# Editing a minibinder against an Acinetobacter peptidase

The target was a peptidase from Acinetobacter, or possibly one domain of it: MCVLTLTGCQQSTHLSPTIPANLLEPCADLQKLESGQGKEVLLWSIDTVAKYNDCKAKHGAIVKALK

The starting design was a 79-residue minibinder: GRLIVINKFSNGREVRVEQGETRTVEMDDDSTLTITLNEDRTLTMEDIEPDGETEIASEEILADEDELIINYPFPLPPN

Modelled complex:
Amino acid sequence: MCVLTLTGCQQSTHLSPTIPANLLEPCADLQKLESGQGKEVLLWSIDTVAKYNDCKAKHGAIVKALK
Amino acid sequence: GRLIVINKFSNGREVRVEQGETRTVEMDDDSTLTITLNEDRTLTMEDIEPDGETEIASEEILADEDELIINYPFPLPPN
């Protein structure tokens, strides 16, 4: 059979995507923002942007791994 | 592309900050919040309390997007 093809049957196994396990962890939850006080908004916003950056990078890495 | 950060508040008001821009708003506690989006895509926020105490923090925005929307769950008082 394929045996007889030379065998070369290079079985291009369609490589299943390999996604490192750390990329499958959920993105971090946002802290609760309970007031419009300036200091609280500042700290929340900076923390939220950092979490957004991490989550966006994770999504991009997953998309790259699936190609 | 040039980044814009749009700060949306629950009363429909927006504070739009383009790269190289600084916007200042007064908060509910009479503190002054200054929002700067630097040319290097770093978001810098400075809070000046009514007694003069200040706090400042920054975070790079690492996405390649042209637009980042931050939603705040409270109203921004009119100036």

All structures and outcomes described here were predicted by computation, and none was tested at the bench.

1. The first mutant put valine in place of the binder's Ala57, a strand residue lying against the target's Ile46, and serine in place of Ala63, a loop residue against the target's Tyr52. Compared with the starting design, it was predicted to reduce affinity sharply and was dropped. No reliable bound arrangement emerged. A branched valine may have crowded the target's helix, or a polar serine may have suited the aromatic ring poorly.

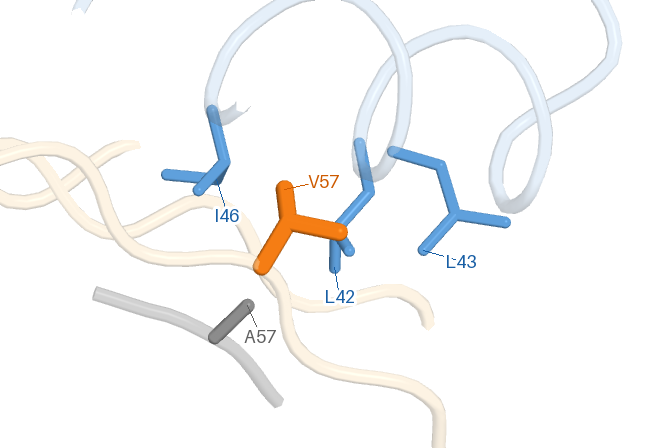
Valine in place of Ala57, overlaid on the earlier design's pose, with the old side chain gray, the new one orange and the target's Leu42, Leu43 and Ile46 blue. Here and below, any dashes link polar atoms that lie close in one sampled model; some don't hold up in repeat predictions, and the text doesn't count them.

2. Isoleucine went in place of two binder strand residues: Leu33, which touched the target's Val41 and Leu42, and Asp47, which touched its Gly38 and Lys39. Frankly, this mutant looked like a large step backward in the prediction. The binder could not be placed with confidence. Losing a negative charge beside the lysine was a plausible cause, though the altered branching at binder position 33 could also have mattered.

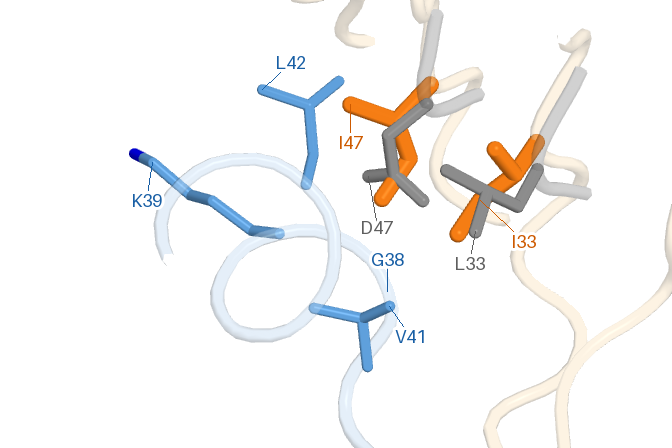
Isoleucine in place of the binder's Asp47 and Leu33, with the target's Gly38, Lys39, Val41 and Leu42.

3. This mutant had leucine in place of Asp29, histidine in place of Ser31 and glutamine in place of Glu65. Asp29 and Ser31 had both hydrogen-bonded to the backbone of the target's Gly38, with Asp29 also touching its Gln37, while Glu65 had formed a salt bridge from a loop to the target's Lys56. The result was a large predicted loss of affinity, with no trustworthy complex to inspect. Aspartate and serine are well suited to the exposed backbone at the start of a helix, so the larger replacements may have spoiled that fit.

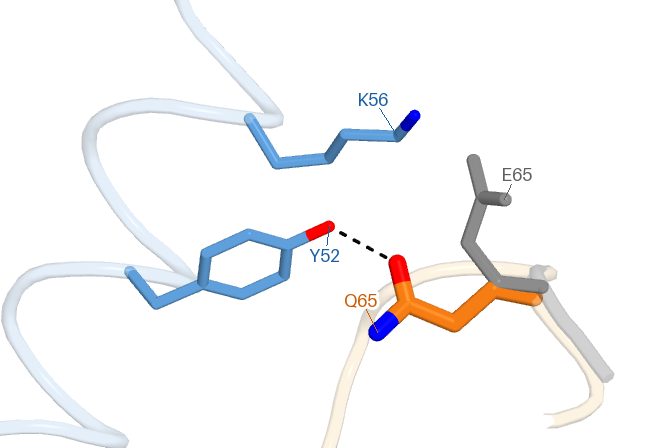
Glutamine in place of Glu65, with the target's Tyr52 and Lys56.

4. Glutamine went in place of Leu62, a loop residue that rested on the target's Asn53 and hydrogen-bonded to it through the binder's backbone. Glutamate went in place of Asn71, which only grazed the target's Trp44. The pair was predicted to roughly preserve affinity, so the starting design stayed. Both positions kept their contacts, probably because a backbone hydrogen bond asks little of the side chain and position 71 was peripheral.

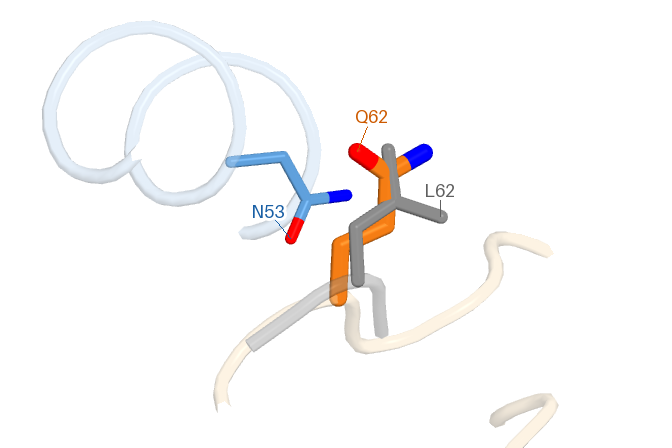
Glutamine in place of Leu62, with the target's Asn53.

5. Tyrosine went in place of both Asp47, which lay against the target's Gly38 and Lys39, and Ala63, which lay against its Tyr52. In the model this looked like a long step backward, and no convincing binding mode was found. Either ring may have been too large for a site where the two proteins came close, and the acid near Lys39 was again missing.

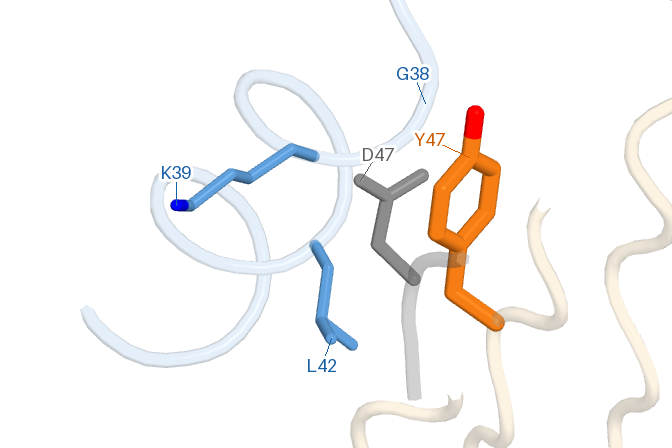
Tyrosine in place of Asp47, with the target's Gly38, Lys39 and Leu42.

6. Next came tyrosine in place of Glu55, tryptophan in place of Ile56 and leucine in place of Ile61. Glu55, on a strand, had made a salt bridge to the target's Lys39 and touched its Leu42. Ile56 had only brushed that same leucine, and Ile61 the target's Val49 and Asn53. The outcome was a predicted loss of affinity. Tyr55 lay against Lys39 without the charge pairing or the Leu42 contact, Trp56 stayed marginal, and Leu61 settled onto Val49. The lost salt bridge may have outweighed the added packing, but the edits were not separated.

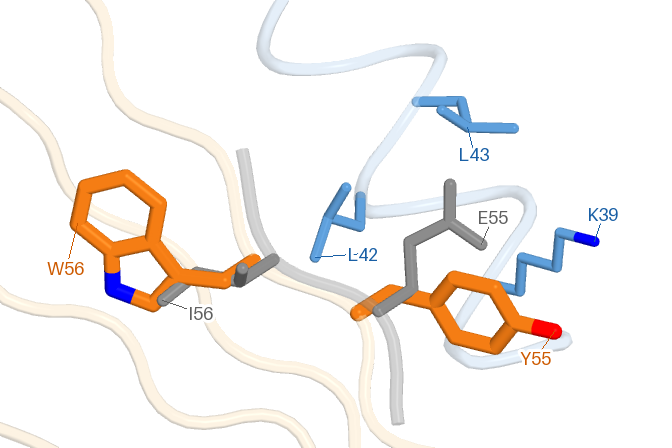
Tyrosine in place of Glu55 and tryptophan in place of Ile56, with the target's Lys39, Leu42 and Leu43.

7. Methionine went in place of Ala57, beside the target's Ile46, and serine in place of Tyr72, a loop residue that covered the target's Val41 and Trp44 and hydrogen-bonded to its Ser45. Relative to the starting design, these edits were predicted to reduce affinity. Met57 reached the target's Leu42 as well as Ile46, but Ser72 kept only a faint contact with Trp44. The binder's Phe9 picked up Val41, and its Pro73 traded the target's Leu33 for Trp44. These adjustments probably could not make up for the missing ring and its hydrogen bond.

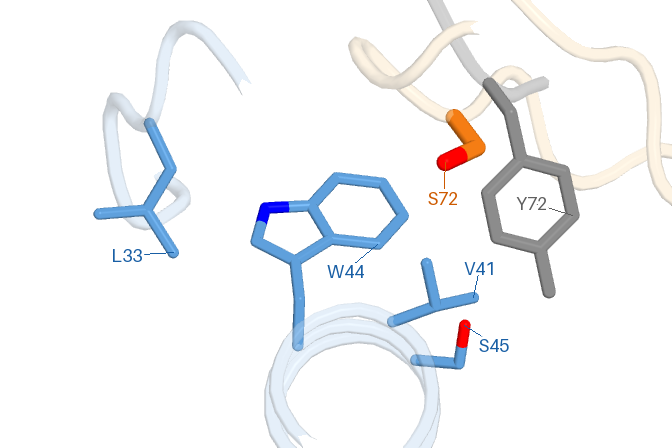
Serine in place of Tyr72, with the target's Leu33, Val41, Trp44 and Ser45.

8. A single edit put methionine in place of Leu62, the loop residue against the target's Asn53. In predicted affinity this looked like a wash, and it was not kept. Met62 retained both the packing and the backbone hydrogen bond, and the binder's Asp64 gained a contact with the target's Lys56. As with glutamine, the side chain here seemed to matter little.

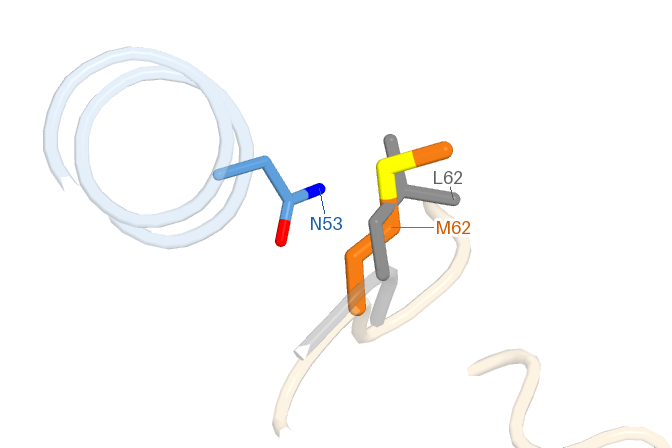
Methionine in place of Leu62, with the target's Asn53.

9. Phenylalanine went in place of Leu68, a strand residue touching the target's Tyr52. This gave a predicted gain in affinity, and the mutant became the best design so far. Phe68 kept Tyr52 and also reached the target's Val49, so the broader ring probably covered more of the helix's hydrophobic face. The salt bridge from the binder's Glu65 to the target's Lys56 disappeared, which suggested that it was dispensable.

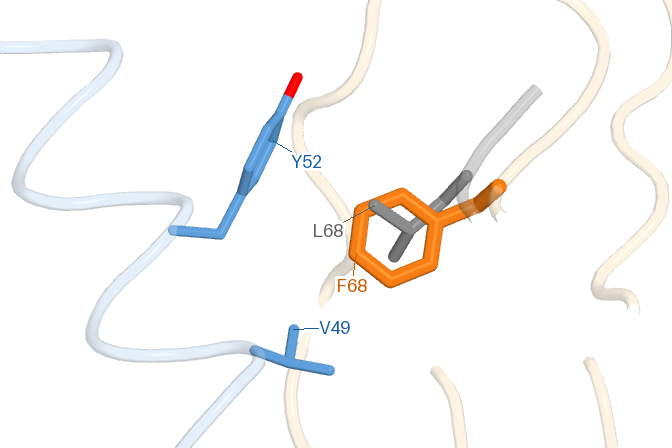
Phenylalanine in place of Leu68, with the target's Val49 and Tyr52.

10. With Phe68 carried forward, tyrosine went in place of Asp28, proline in place of Ala57 and phenylalanine in place of Leu62. Asp28 had skimmed the target's Gly36, while Ala57 and Leu62 had rested on its Ile46 and Asn53, respectively. The edits were predicted to reduce affinity severely, leaving no dependable model of the complex. Proline was the likeliest suspect, since it lacks the amide hydrogen used in strand pairing and tends to distort a sheet.

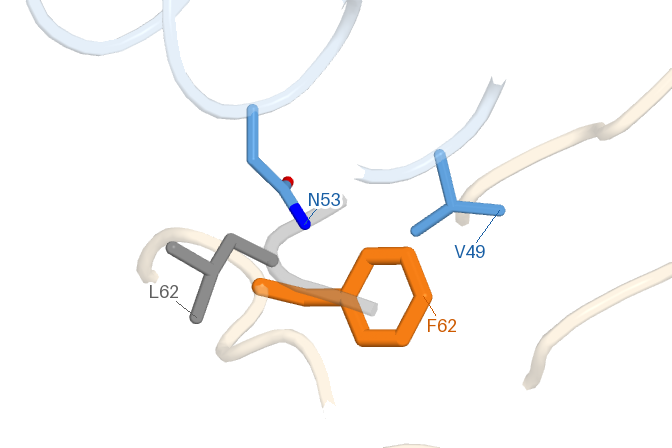
Phenylalanine in place of Leu62, with the target's Val49 and Asn53.

11. This mutant combined arginine in place of Asp47, phenylalanine in place of Leu62 and tryptophan in place of Phe68. On the target, Asp47 had touched Gly38 and Lys39, Leu62 had touched Asn53, and Phe68 had spanned Val49 and Tyr52. The prediction made it look like a major setback, and the binder's placement was uncertain. A long, positive arginine beside Lys39 could well have been repelled, though either new ring might also have fitted badly.

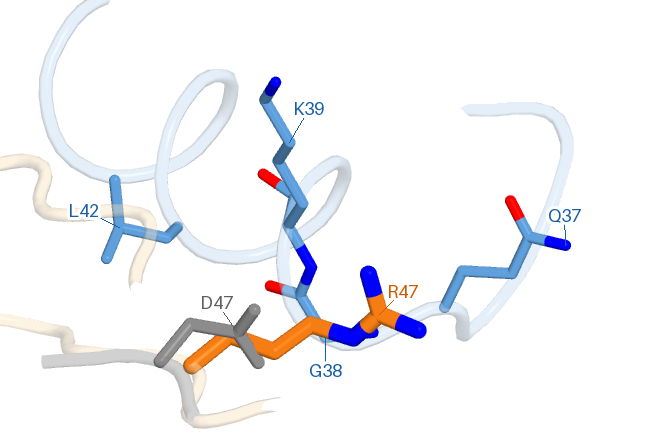
Arginine in place of Asp47, overlaid on the earlier design's pose, with the target's Gln37, Gly38, Lys39 and Leu42.

12. Leucine went in place of Met45, a strand residue touching the target's Leu42, Ser45 and Ile46. Tyrosine went in place of Glu55, which in the best design so far lay on Leu42 and showed no salt bridge. Predicted affinity came out about level, and neither edit was kept. Leu45 held Leu42 and Ile46 but not Ser45, Tyr55 leaned on the target's Lys39, and the binder's Asp47 picked up Leu42. Leucine apparently preserved the main hydrophobic contact. Tyrosine may have cost less than in mutant 6 because there was no salt bridge to lose, although its companion edits differed too.

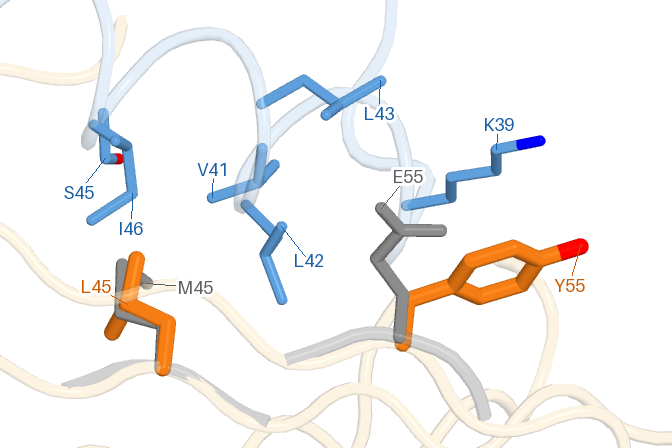
Leucine in place of Met45 and tyrosine in place of Glu55, with the target's Lys39, Val41, Leu42, Leu43, Ser45 and Ile46.

13. Isoleucine went in place of Thr32, lysine in place of Leu62 and serine in place of Pro75. Only Leu62 had made a steady contact, with the target's Asn53. Compared with the best design so far, the mutant was predicted to enhance affinity, and all three edits were carried forward. Lys62 met Asn53 just as leucine had, and the other two still made no lasting contact. Elsewhere, the binder's Asp28 closed onto the target's Gly36 with a hydrogen bond between the backbones, while the binder's Leu33 left the target's Val41. Contacts at the edited positions did not explain the gain, which may have come indirectly through the Asp28 loop.

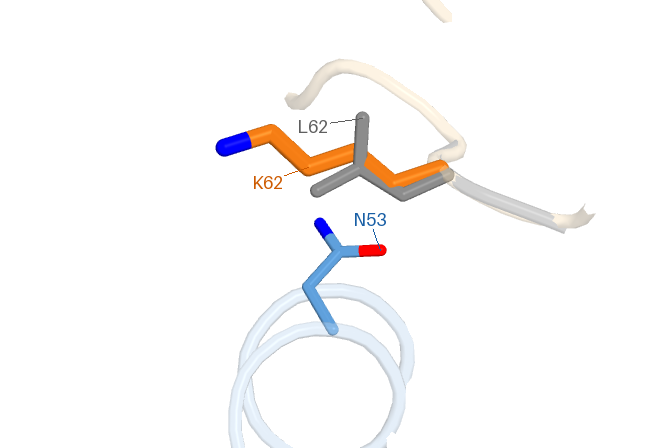
Lysine in place of Leu62, with the target's Asn53.

14. Lysine went in place of the binder's Leu43, a strand residue that scarcely reached the target's Ile46 and Val49. Alanine went in place of Phe74, a loop residue that covered the target's Leu33, Ser35, Gly36 and Val41. This looked like an improvement in predicted affinity, and both edits were kept. Lys43 hydrogen-bonded to the target's Ser45, while Ala74 touched only the target's Leu33. The binder's Glu55 gained packing against the target's Lys39 and Leu43, as did Tyr72 against Ser45. Meanwhile Ser31 lost its hydrogen bond to the target's Gly38, and Phe68 its contact with Val49. The new polar contact may have helped, or removing the ring may have let the binder reseat, but neither edit was tried alone.

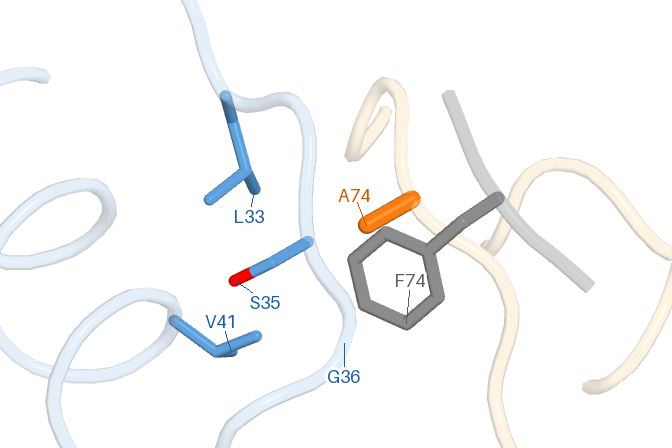
Alanine in place of Phe74, with the target's Leu33, Ser35, Gly36 and Val41.

15. Tyrosine went in place of Ser31, a strand residue by now only lightly touching the target's Gly38. The result was a predicted loss of affinity, and the edit was dropped. Tyr31 merely brushed the target's Gln37. The binder's Asp28 came away from the target's Gly36, and Asp29 lost both its Gln37 contact and its hydrogen bond to the Gly38 backbone. The bulky ring probably pushed this loop off the target, implying that serine was useful for being small.

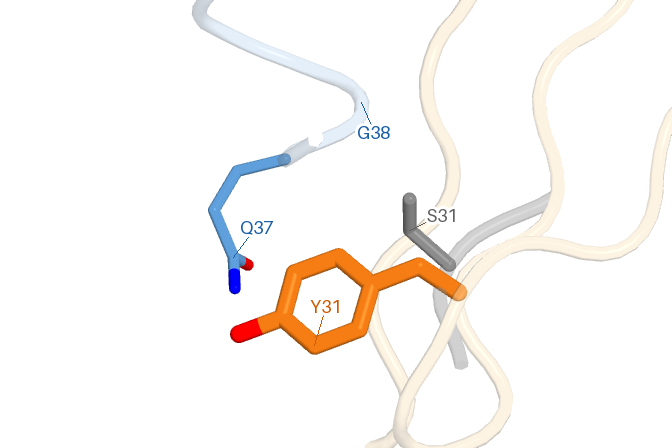
Tyrosine in place of Ser31, with the target's Gln37 and Gly38.

16. Phenylalanine went in place of Ser58, a strand residue that grazed the target's Ile46, and tryptophan in place of Ala63, which sat against its Tyr52. The pair was predicted to reduce affinity and was not kept. Phe58 remained marginal, whereas Trp63 spread over the target's Val49, Tyr52, Asn53 and Lys56. The binder's Ser31 regained its bond to the target's Gly38, but Asp64 lost a salt bridge to Lys56 and Glu55 lost touch with the target's Leu43. The indole may have won its contacts by displacing more useful ones.

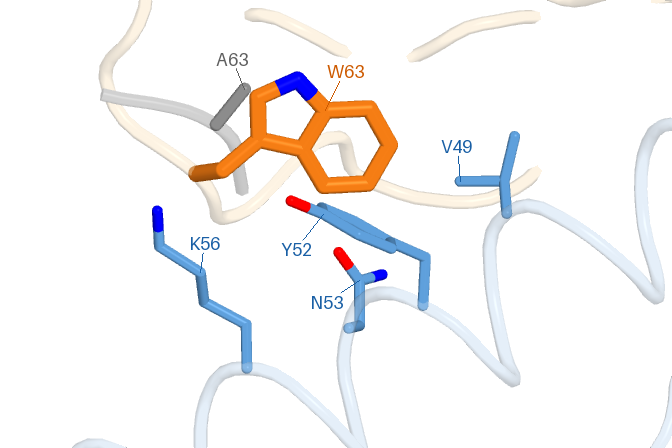
Tryptophan in place of Ala63, with the target's Val49, Tyr52, Asn53 and Lys56.

The best design overall was mutant 14, which differed from the start by Ile32, Lys43, Lys62, Phe68, Ala74 and Ser75. Its interface was modelled with confidence, and it was predicted to bind far better than the starting design.

Its sequence was: GRLIVINKFSNGREVRVEQGETRTVEMDDDSILTITLNEDRTKTMEDIEPDGETEIASEEIKADEDEFIINYPASLPPN

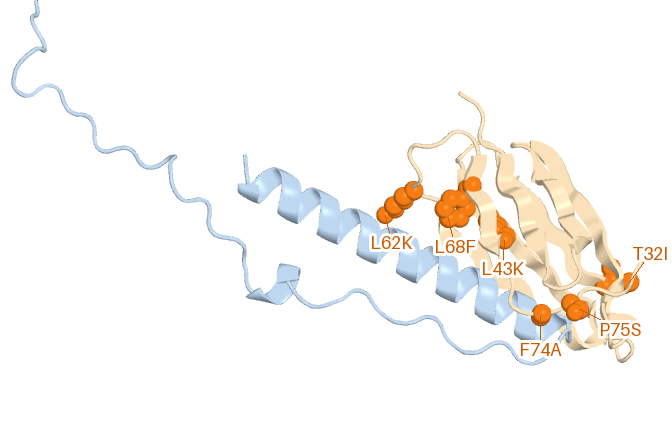
The whole final complex, with the target pale blue, the binder pale orange and the side chains that differ from the start as orange spheres.

Taken together, the predictions favored a binder that laid hydrophobic side chains along the target's helix. Phe9 and Met27 met the target's Val41, while the binder's Leu33, Met45 and Ala57 covered the target's Leu42 and Ile46, and Ile70, Tyr72 and Pro73 gathered around its Trp44. Phenylalanine at position 68, against the target's Tyr52, was the only gain traced to a single edit.

The favored polar contacts ran from the binder's Asp29 and Asp47 to the target's backbone at Gly38 and Lys39, from Lys43 and Tyr72 to its Ser45, and from Asp64 to its Lys56. The binder's backbone at positions 60 and 62 held the target's Asn53, and position 62 accepted leucine, glutamine, methionine or lysine, whereas phenylalanine there appeared only in much poorer mutants.

The predictions argued against bulk at binder position 31. They also disfavored every mutant that replaced Asp47, Ala57, Ala63 or Tyr72, although those edits always came with others. The safer reading was to keep a short acid at 47, small side chains at 31, 57 and 63, and tyrosine at 72, and to avoid adding large rings merely to touch more of the target.